Engineer: The target is a glyoxalase/bleomycin resistance/dioxygenase family protein from Eubacteriales.

Target sequence: MRKPGIIKIDKIVLECKDPVELSDFYIKLLGWEKGYDNNDFIIIGSETGNIDIGFQKNTDFIAPKWPDVEGEQQMMLHLDFCVAASEHQEWVEYAIYCGAKKADFQYSKDWTVMIDPEGHPFCIDPS

Starting binder: ETLEDVRRRVAEELPGYELVQVFRISDNVLRVAFEDDDGDVILVRLRRENGEIVAQFRRVHPYPR

Predicted structure:
């Protein structure tokens, strides 16, 4: 069977307890804007990008434990953000200013693992 | 032609749907939501590209719990 046609990622949706607070963090971090909000589901987007980030309210959300701990919620997906290599440390500091934490465990010197306000790990990756 | 001109034209093409949200992402991008009486939502991104305004139609798909 051949691939029918074009398929695209439309959005990536983060589960969270507080979509307003979490979307505000990513709006500040990325310089993006809100594009939809019905209280329980928020979508943010950029001027030039074709992939949005969504935030779906889940009152039962359990943040991942990273690094993995047997019996705890594992991380299943994470976001990697490209930044200019000359701005790597500034981006780490800016992410903290926006509300992230630097993860206690860093397994590489080439990129930085951060934790968003809802506990999702994400990477700041210098290019 | 402005992003608002195209938005109004899109609204005319969606009988049974009412405009419920408007977000201006930038001078070149407008995002709007239309909703019908049953709560079905159509999202439309209007983006100016190379002198033209392109409309992208999407749905809101919260995952059931």
């Amino acid at each position: 069977m051949r691939k029918p046609g074009i398929i695209k990622i439309d959005k990536i949706v983060l589960e969270c307890k507080d979509p307003v607070e979490l979307s505000d963090f990513y709006i500040k971090l990325l310089g993006w804007e809100k594009g939809y909000d019905n209280n329980d589901f928020i979508i943010i987007g950029s001027e030039t990008g074709n992939i949005d980030i969504g935030f779906q309210k889940n009152t039962d959300f359990i943040a991942p434990k990273w690094p993995d701990v047997e019996g705890e919620q594992q991380m299943m997906l994470h976001l990697d953000f490209c930044v200019a290599a000359s701005e790597h440390q500034e981006w780490v500091e800016y992410a903290i200013y926006c509300g992230a934490k630097k993860a206690d465990f860093q397994y590489s010197k080439d990129w930085t693992v951060m934790i968003d306000p809802e506990g999702h790990p994400f990477c700041i990756d210098p290019s | 032609e402005t992003l608002e001109d195209v938005r109004r034209r899109v609204a005319e093409e969606l009988p049974g749907y009412e405009l419920v949200q408007v977000f201006r992402i930038s001078d070149n991008v407008l995002r709007v939501a239309f909703e019908d009486d049953d709560g079905d939502v159509i999202l439309v991104r209007l983006r100016r590209e190379n002198g033209e305004i392109v409309a992208q139609f999407r749905r809101v798909h919260p995952y059931p719990r």

Analyst: Every structure and binding change here is a computational prediction, not an observation.

Engineer: The starting binder has no reliable placement, so Q21 and Y63 have no assignable contacts. After Q21F/Y63N, does it bind more or less avidly?

Analyst: Less avidly, the prediction suggests. This variant also lacks a reliable placement, so contacts cannot explain why. The start remains the baseline.

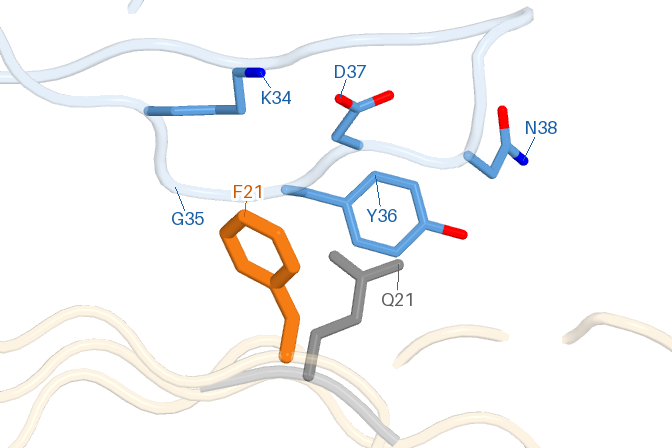
Q21F near target K34 through N38, with the old side chain gray, the new orange and target residues blue. Each close-up shows one of several predicted models, with close polar atoms joined by dashes; the text goes by what most predictions agree on, which may be fewer bonds.

Engineer: From that same unplaced start, is Q21N/V60T, in the first and fourth strands, bad news for binding?

Analyst: No, good news: predicted binding rises greatly, making this the baseline. N21 hydrogen-bonds to the backbone of target D37, and T60 to target D10 and K11. These small polar groups may anchor separate strands, though neither replacement is isolated.

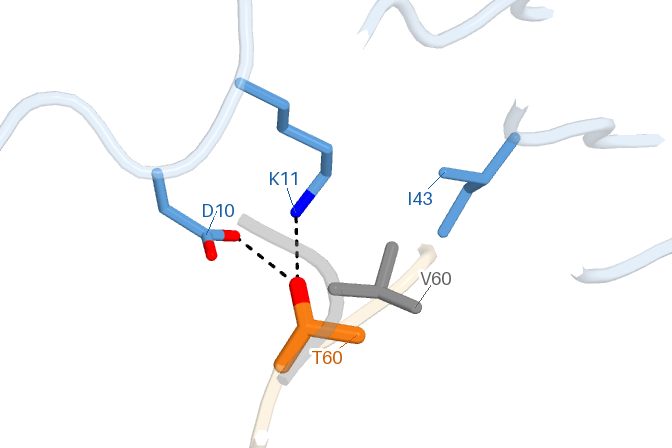
V60T near target D10, K11 and I43, with the old binder overlaid on the new pose.

Engineer: Binder F23 rests against target K34, G35 and Y36, while loop residue P64 grazes target F41 and Q56. Could F23R/P64R weaken the interaction?

Analyst: Yes, it is predicted to weaken sharply, leaving no dependable pose. Glycine leaves room for a ring to lie against the target strand, a fit arginine may lose. Removing proline could also loosen the binder's tail.

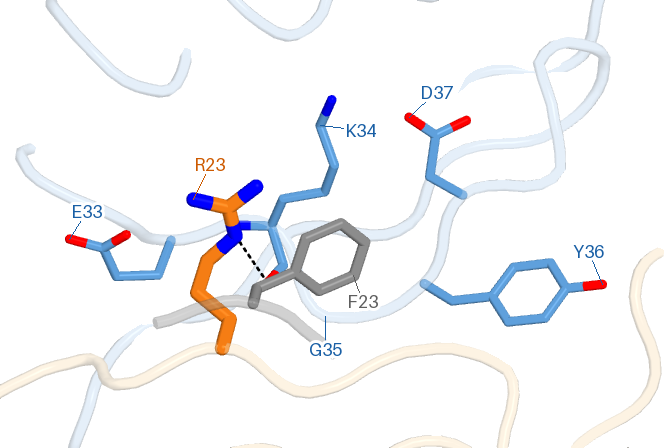
F23R beside target E33 through D37.

Engineer: Binder N21 bonds to target D37's backbone. In the third strand, R45 forms a salt bridge with target E33 and leans on target E47. Is binding more or less avid after N21Y/R45H?

Analyst: Far less avid in the model, with no convincing placement. Tyrosine may be too bulky, and the shorter, mostly neutral histidine probably cannot maintain the bridge.

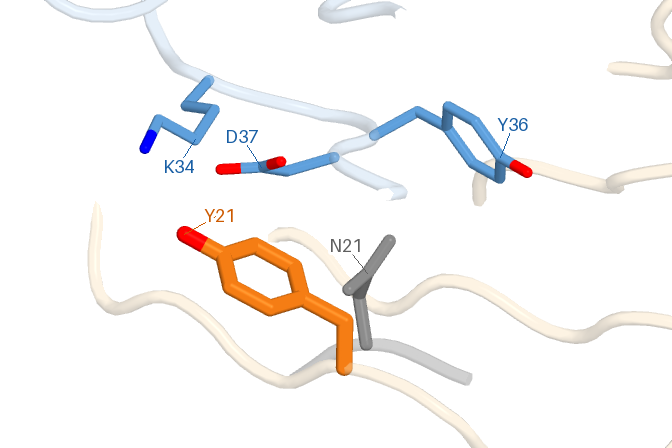
N21Y overlaid on the earlier pose, near target K34, Y36 and D37.

Engineer: Binder F23 covers target K34 through Y36. Fourth-strand R58 pairs with target D10 and D52 and bonds to the target backbone at D10 and N50. Is F23S/R58Y bad news?

Analyst: Yes, predicted binding suffers badly, and the pose becomes uncertain. Losing either a broad packing surface or a positive charge beside the aspartates could explain it.

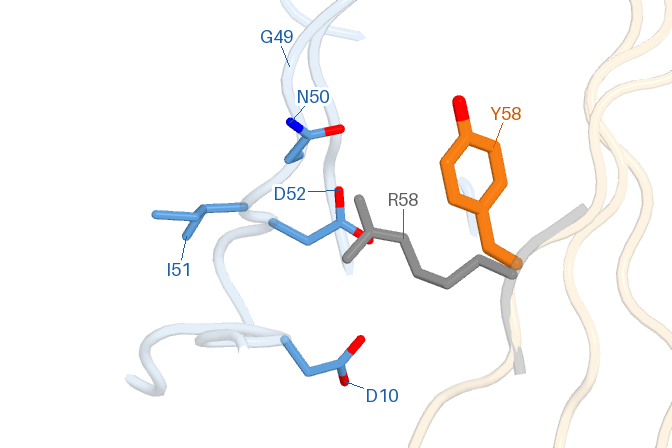
R58Y overlaid on the earlier pose, near target D10, N50 and D52.

Engineer: Binder R58 holds those aspartates, while H61 bonds through its own backbone to target K11. Could R58K/H61R weaken the interaction?

Analyst: Unlikely; it is expected to strengthen it, and becomes the baseline. K58 keeps the salt bridges and the bond to target D10's backbone, losing the one to N50. Binder R61 retains the backbone bond. The contacts don't explain the gain, though extra positive charge may suit this acidic surface.

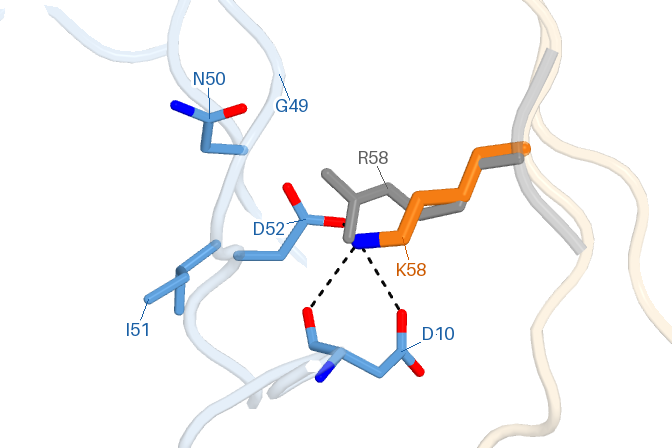
R58K near target D10, N50 and D52.

Engineer: Fourth-strand Q56 only brushes target E47 and T48, and loop residue P62 sits against target Y36 and F41. After Q56R/P62V, is binding more or less avid?

Analyst: More avid, by prediction, so both replacements carry forward. R56 hydrogen-bonds to the target backbone at S46, E47 and T48, plausibly helped by arginine's reach and multiple donors. V62 keeps proline's partners. Binder V20 and E35 gain contact with target Y36 as binder L43 loses it, and binder R31 meets target G35, so the benefit may be distributed.

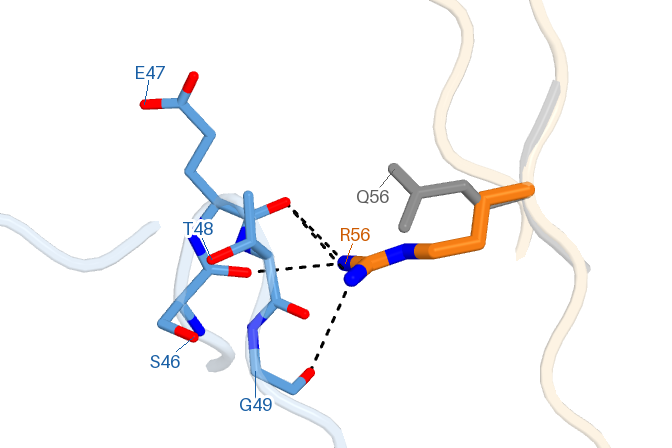
Q56R beside target S46 through G49.

Engineer: Binder N21 lies against target Y36 and bonds to D37's backbone, while binder R45 bridges to target E33. Is N21W/R45V bad news for binding?

Analyst: Yes, computed binding suffers severely, with no trustworthy pose. Tryptophan may crowd the site, and valine cannot form a salt bridge.

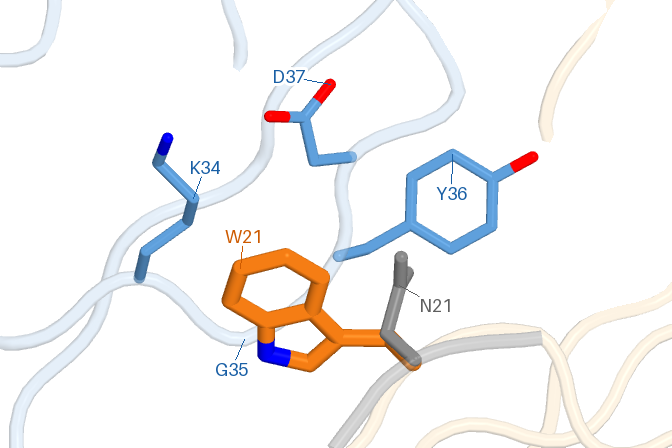
N21W beside target K34 through D37.

Engineer: Binder F23 covers target K34 through Y36, and R45 pairs with target E33. R61's backbone bonds to target K11, and Y63 skims target Q56. Could F23Y/R45A/R61V/Y63L weaken the interaction?

Analyst: Yes, the model has it weakening greatly and losing its defined placement. Removing the arginines, particularly the bridging one, is a plausible cause. This doesn't show whether F23Y alone is tolerated.

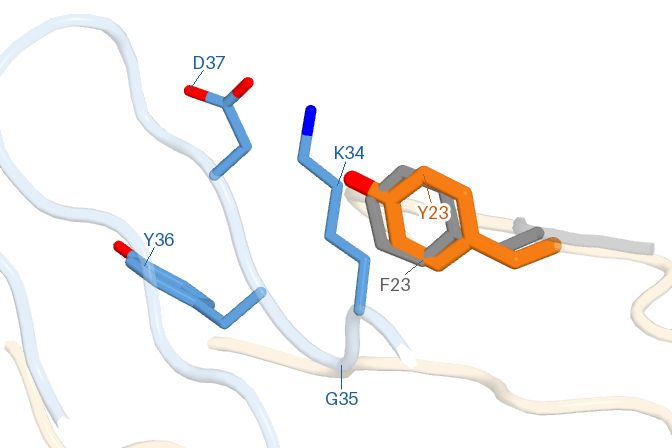
F23Y beside target K34 through D37.

Engineer: Second-strand A33 lightly touches target G35 and Y36, as binder Y63 does target Q56. Does A33Q/Y63S bind more or less avidly?

Analyst: Much less avidly, it seems from the prediction, and no clear pose emerges. Such faint contacts explain little, although glutamine might not fit where alanine does.

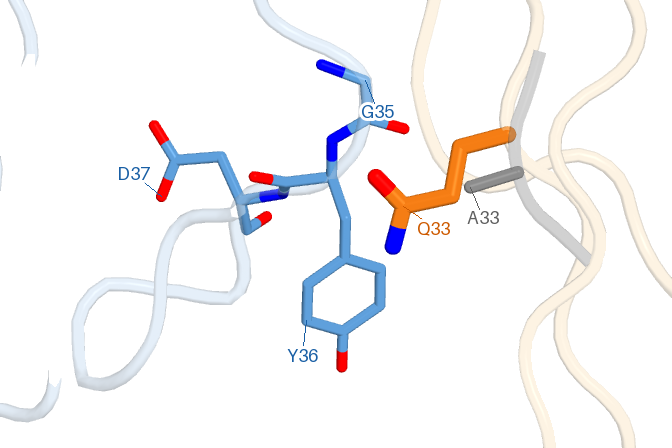
A33Q overlaid on the earlier pose, near target G35, Y36 and D37.

Engineer: In the binder's second strand, V32 and D36 have no lasting contacts, while E35 packs against and hydrogen-bonds to target Y36. Binder Y63 grazes target Q56. Is V32L/E35Q/D36E/Y63P bad news?

Analyst: No, good news: modelled binding rises, and this becomes the baseline. L32 brushes target G35, Q35 keeps the glutamate's contacts, E36 has no steady partner, and P63 settles against target F41. Binder R65 gains a bond to target N38's backbone. Binder V20, R31 and R47 lose contacts with target Y36, G35 and E47, respectively. Proline's packing or the removal of negative charge may help, but their effects aren't separated.

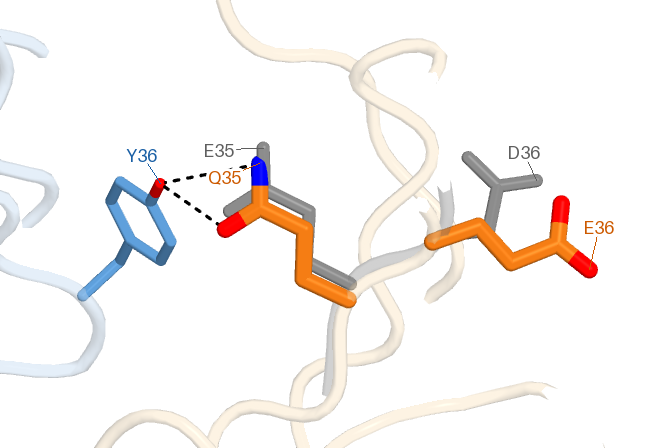
E35Q and D36E near target Y36.

Engineer: Binder N21 bonds to the target backbone at D37, and binder R56 does so at S46 and E47. Could N21R/R56E weaken the interaction?

Analyst: Yes, weakening is predicted, although the pose survives. R21 keeps the backbone bond and adds a salt bridge to target D37, and P63 gains target Q56. But E56 merely grazes target E47, and R65 loses its bond to target N38. Glutamate cannot donate hydrogen bonds as arginine does and may repel the acidic loop, apparently outweighing the new bridge.

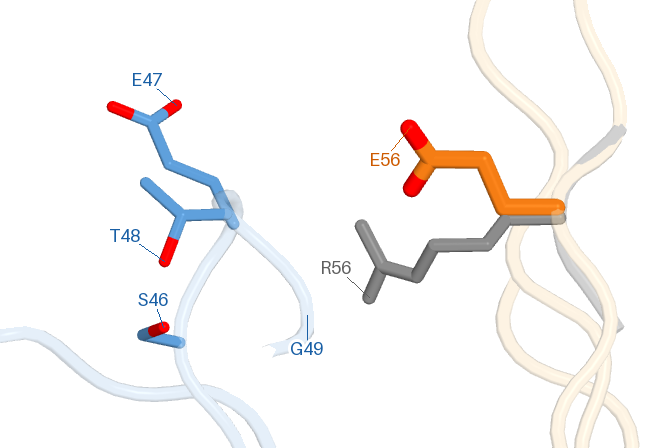
R56E beside target S46 through G49.

Engineer: Binder N21 and F23 hold target K34 through D37, R45 bridges to target E33, and T60 bonds to target D10 and K11. After N21L/F23Q/R45I/T60D, is binding more or less avid?

Analyst: Far less avid, as computed, without a credible pose. The replacements remove an amide, a ring and a positive charge, and put an acid near target D10. Any could contribute.

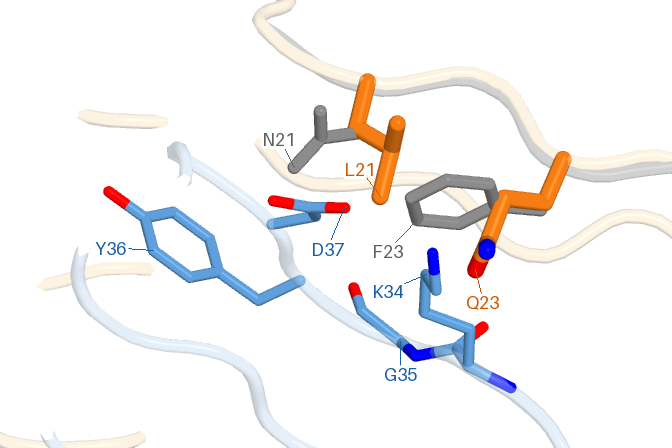
F23Q and N21L overlaid on the earlier pose, beside target K34 through D37.

Engineer: Binder R31 and R45 both pair with target E33, and R31 also bonds to the target backbone at G45 and S46. Binder L32 brushes target G35, and R65 bonds to target N38. Is R31I/L32V/R45E/R65E bad news?

Analyst: Yes, expected binding suffers heavily, and placement becomes unreliable. Target E33 would lose its positive partners and face another acid, a likely source of repulsion.

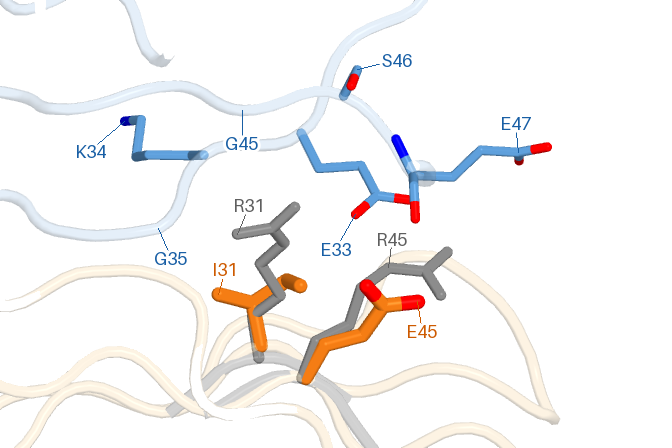
R31I and R45E overlaid on the earlier pose, near target E33, G45, S46 and E47.

Engineer: Binder R31 links target E33, G45 and S46, while third-strand V41 rests on target Y36. Could R31V/V41F weaken the interaction?

Analyst: Yes, a large loss is predicted, with no settled pose. Valine cannot reproduce arginine's polar network, and phenylalanine may crowd target Y36.

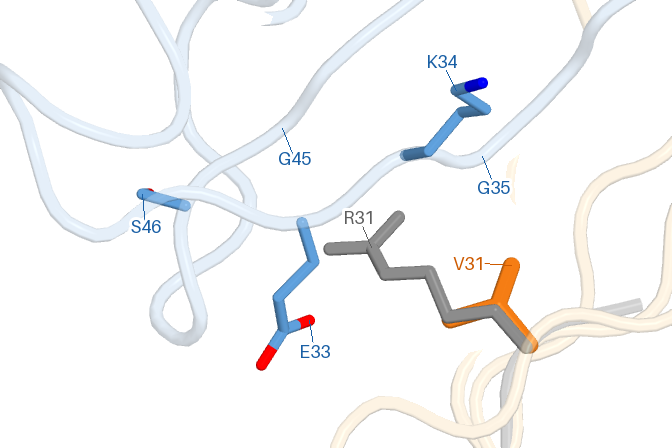
R31V overlaid on the earlier pose, near target E33, G45 and S46.

Engineer: Binder K58 bridges target D10 and D52, and R61's backbone bonds to target K11. Does K58R/R61E bind more or less avidly?

Analyst: Much less avidly in the model, which cannot place it reliably. Arginine at 58 supports a pose in an earlier baseline, so suspicion falls on R61E. Charge may matter there even though the contact uses the backbone.

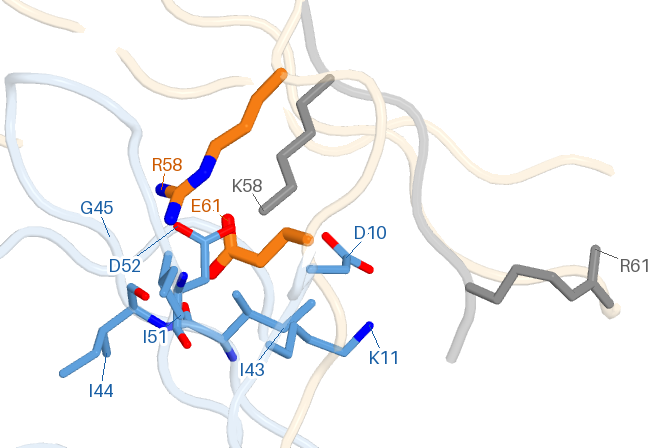
K58R and R61E overlaid on the earlier pose, near target D10, K11 and D52.

Engineer: Binder R31 and R45 share target E33 and touch the target stretch from G45 to E47. Is R31F/R45D bad news for binding?

Analyst: Yes, predicted binding falls steeply, and the pose is unresolved. Again, losing the salt bridges and presenting an acid to target E33 probably hurts.

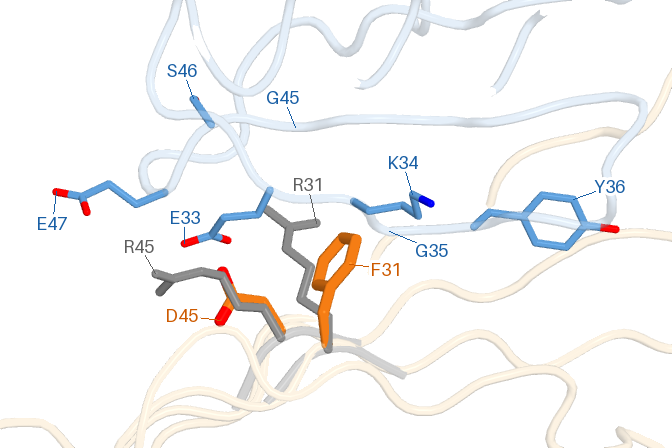
R31F and R45D overlaid on the earlier pose, near target E33, G45, S46 and E47.

Engineer: Which design comes out best overall?

Analyst: The baseline carrying Q21N/V32L/E35Q/D36E/Q56R/R58K/V60T/H61R/P62V/Y63P. It has a confidently modelled interface and is predicted to bind far better than the start.

Final sequence: ETLEDVRRRVAEELPGYELVNVFRISDNVLRLAFQEDDGDVILVRLRRENGEIVARFKRTRVPPR

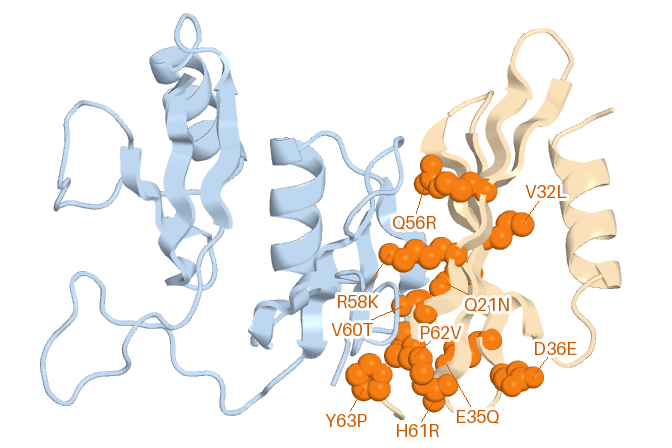
The final complex, with the target pale blue, the binder pale orange and side chains that differ from the start as orange spheres.

Engineer: What does this target want from a binder?

Analyst: The predictions favor positive side chains facing its acids and exposed backbone: binder R31 and R45 at target E33, K58 at target D10 and D52, and R56 at target S46 and E47. They also favor small polar residues, with binder N21 at target D37 and T60 at target D10 and K11.

For packing, they favor binder F23 across target K34 through D37, Q35 against target Y36, and compact nonpolar residues at binder positions 41, 62 and 63 around target Y36 and F41.

They disfavor acids at binder positions 45, 56, 60 and 61, aromatics at 21 and 41, and losing F23, R31 or R45. Because the replacements come in groups, each single-position preference remains an inference.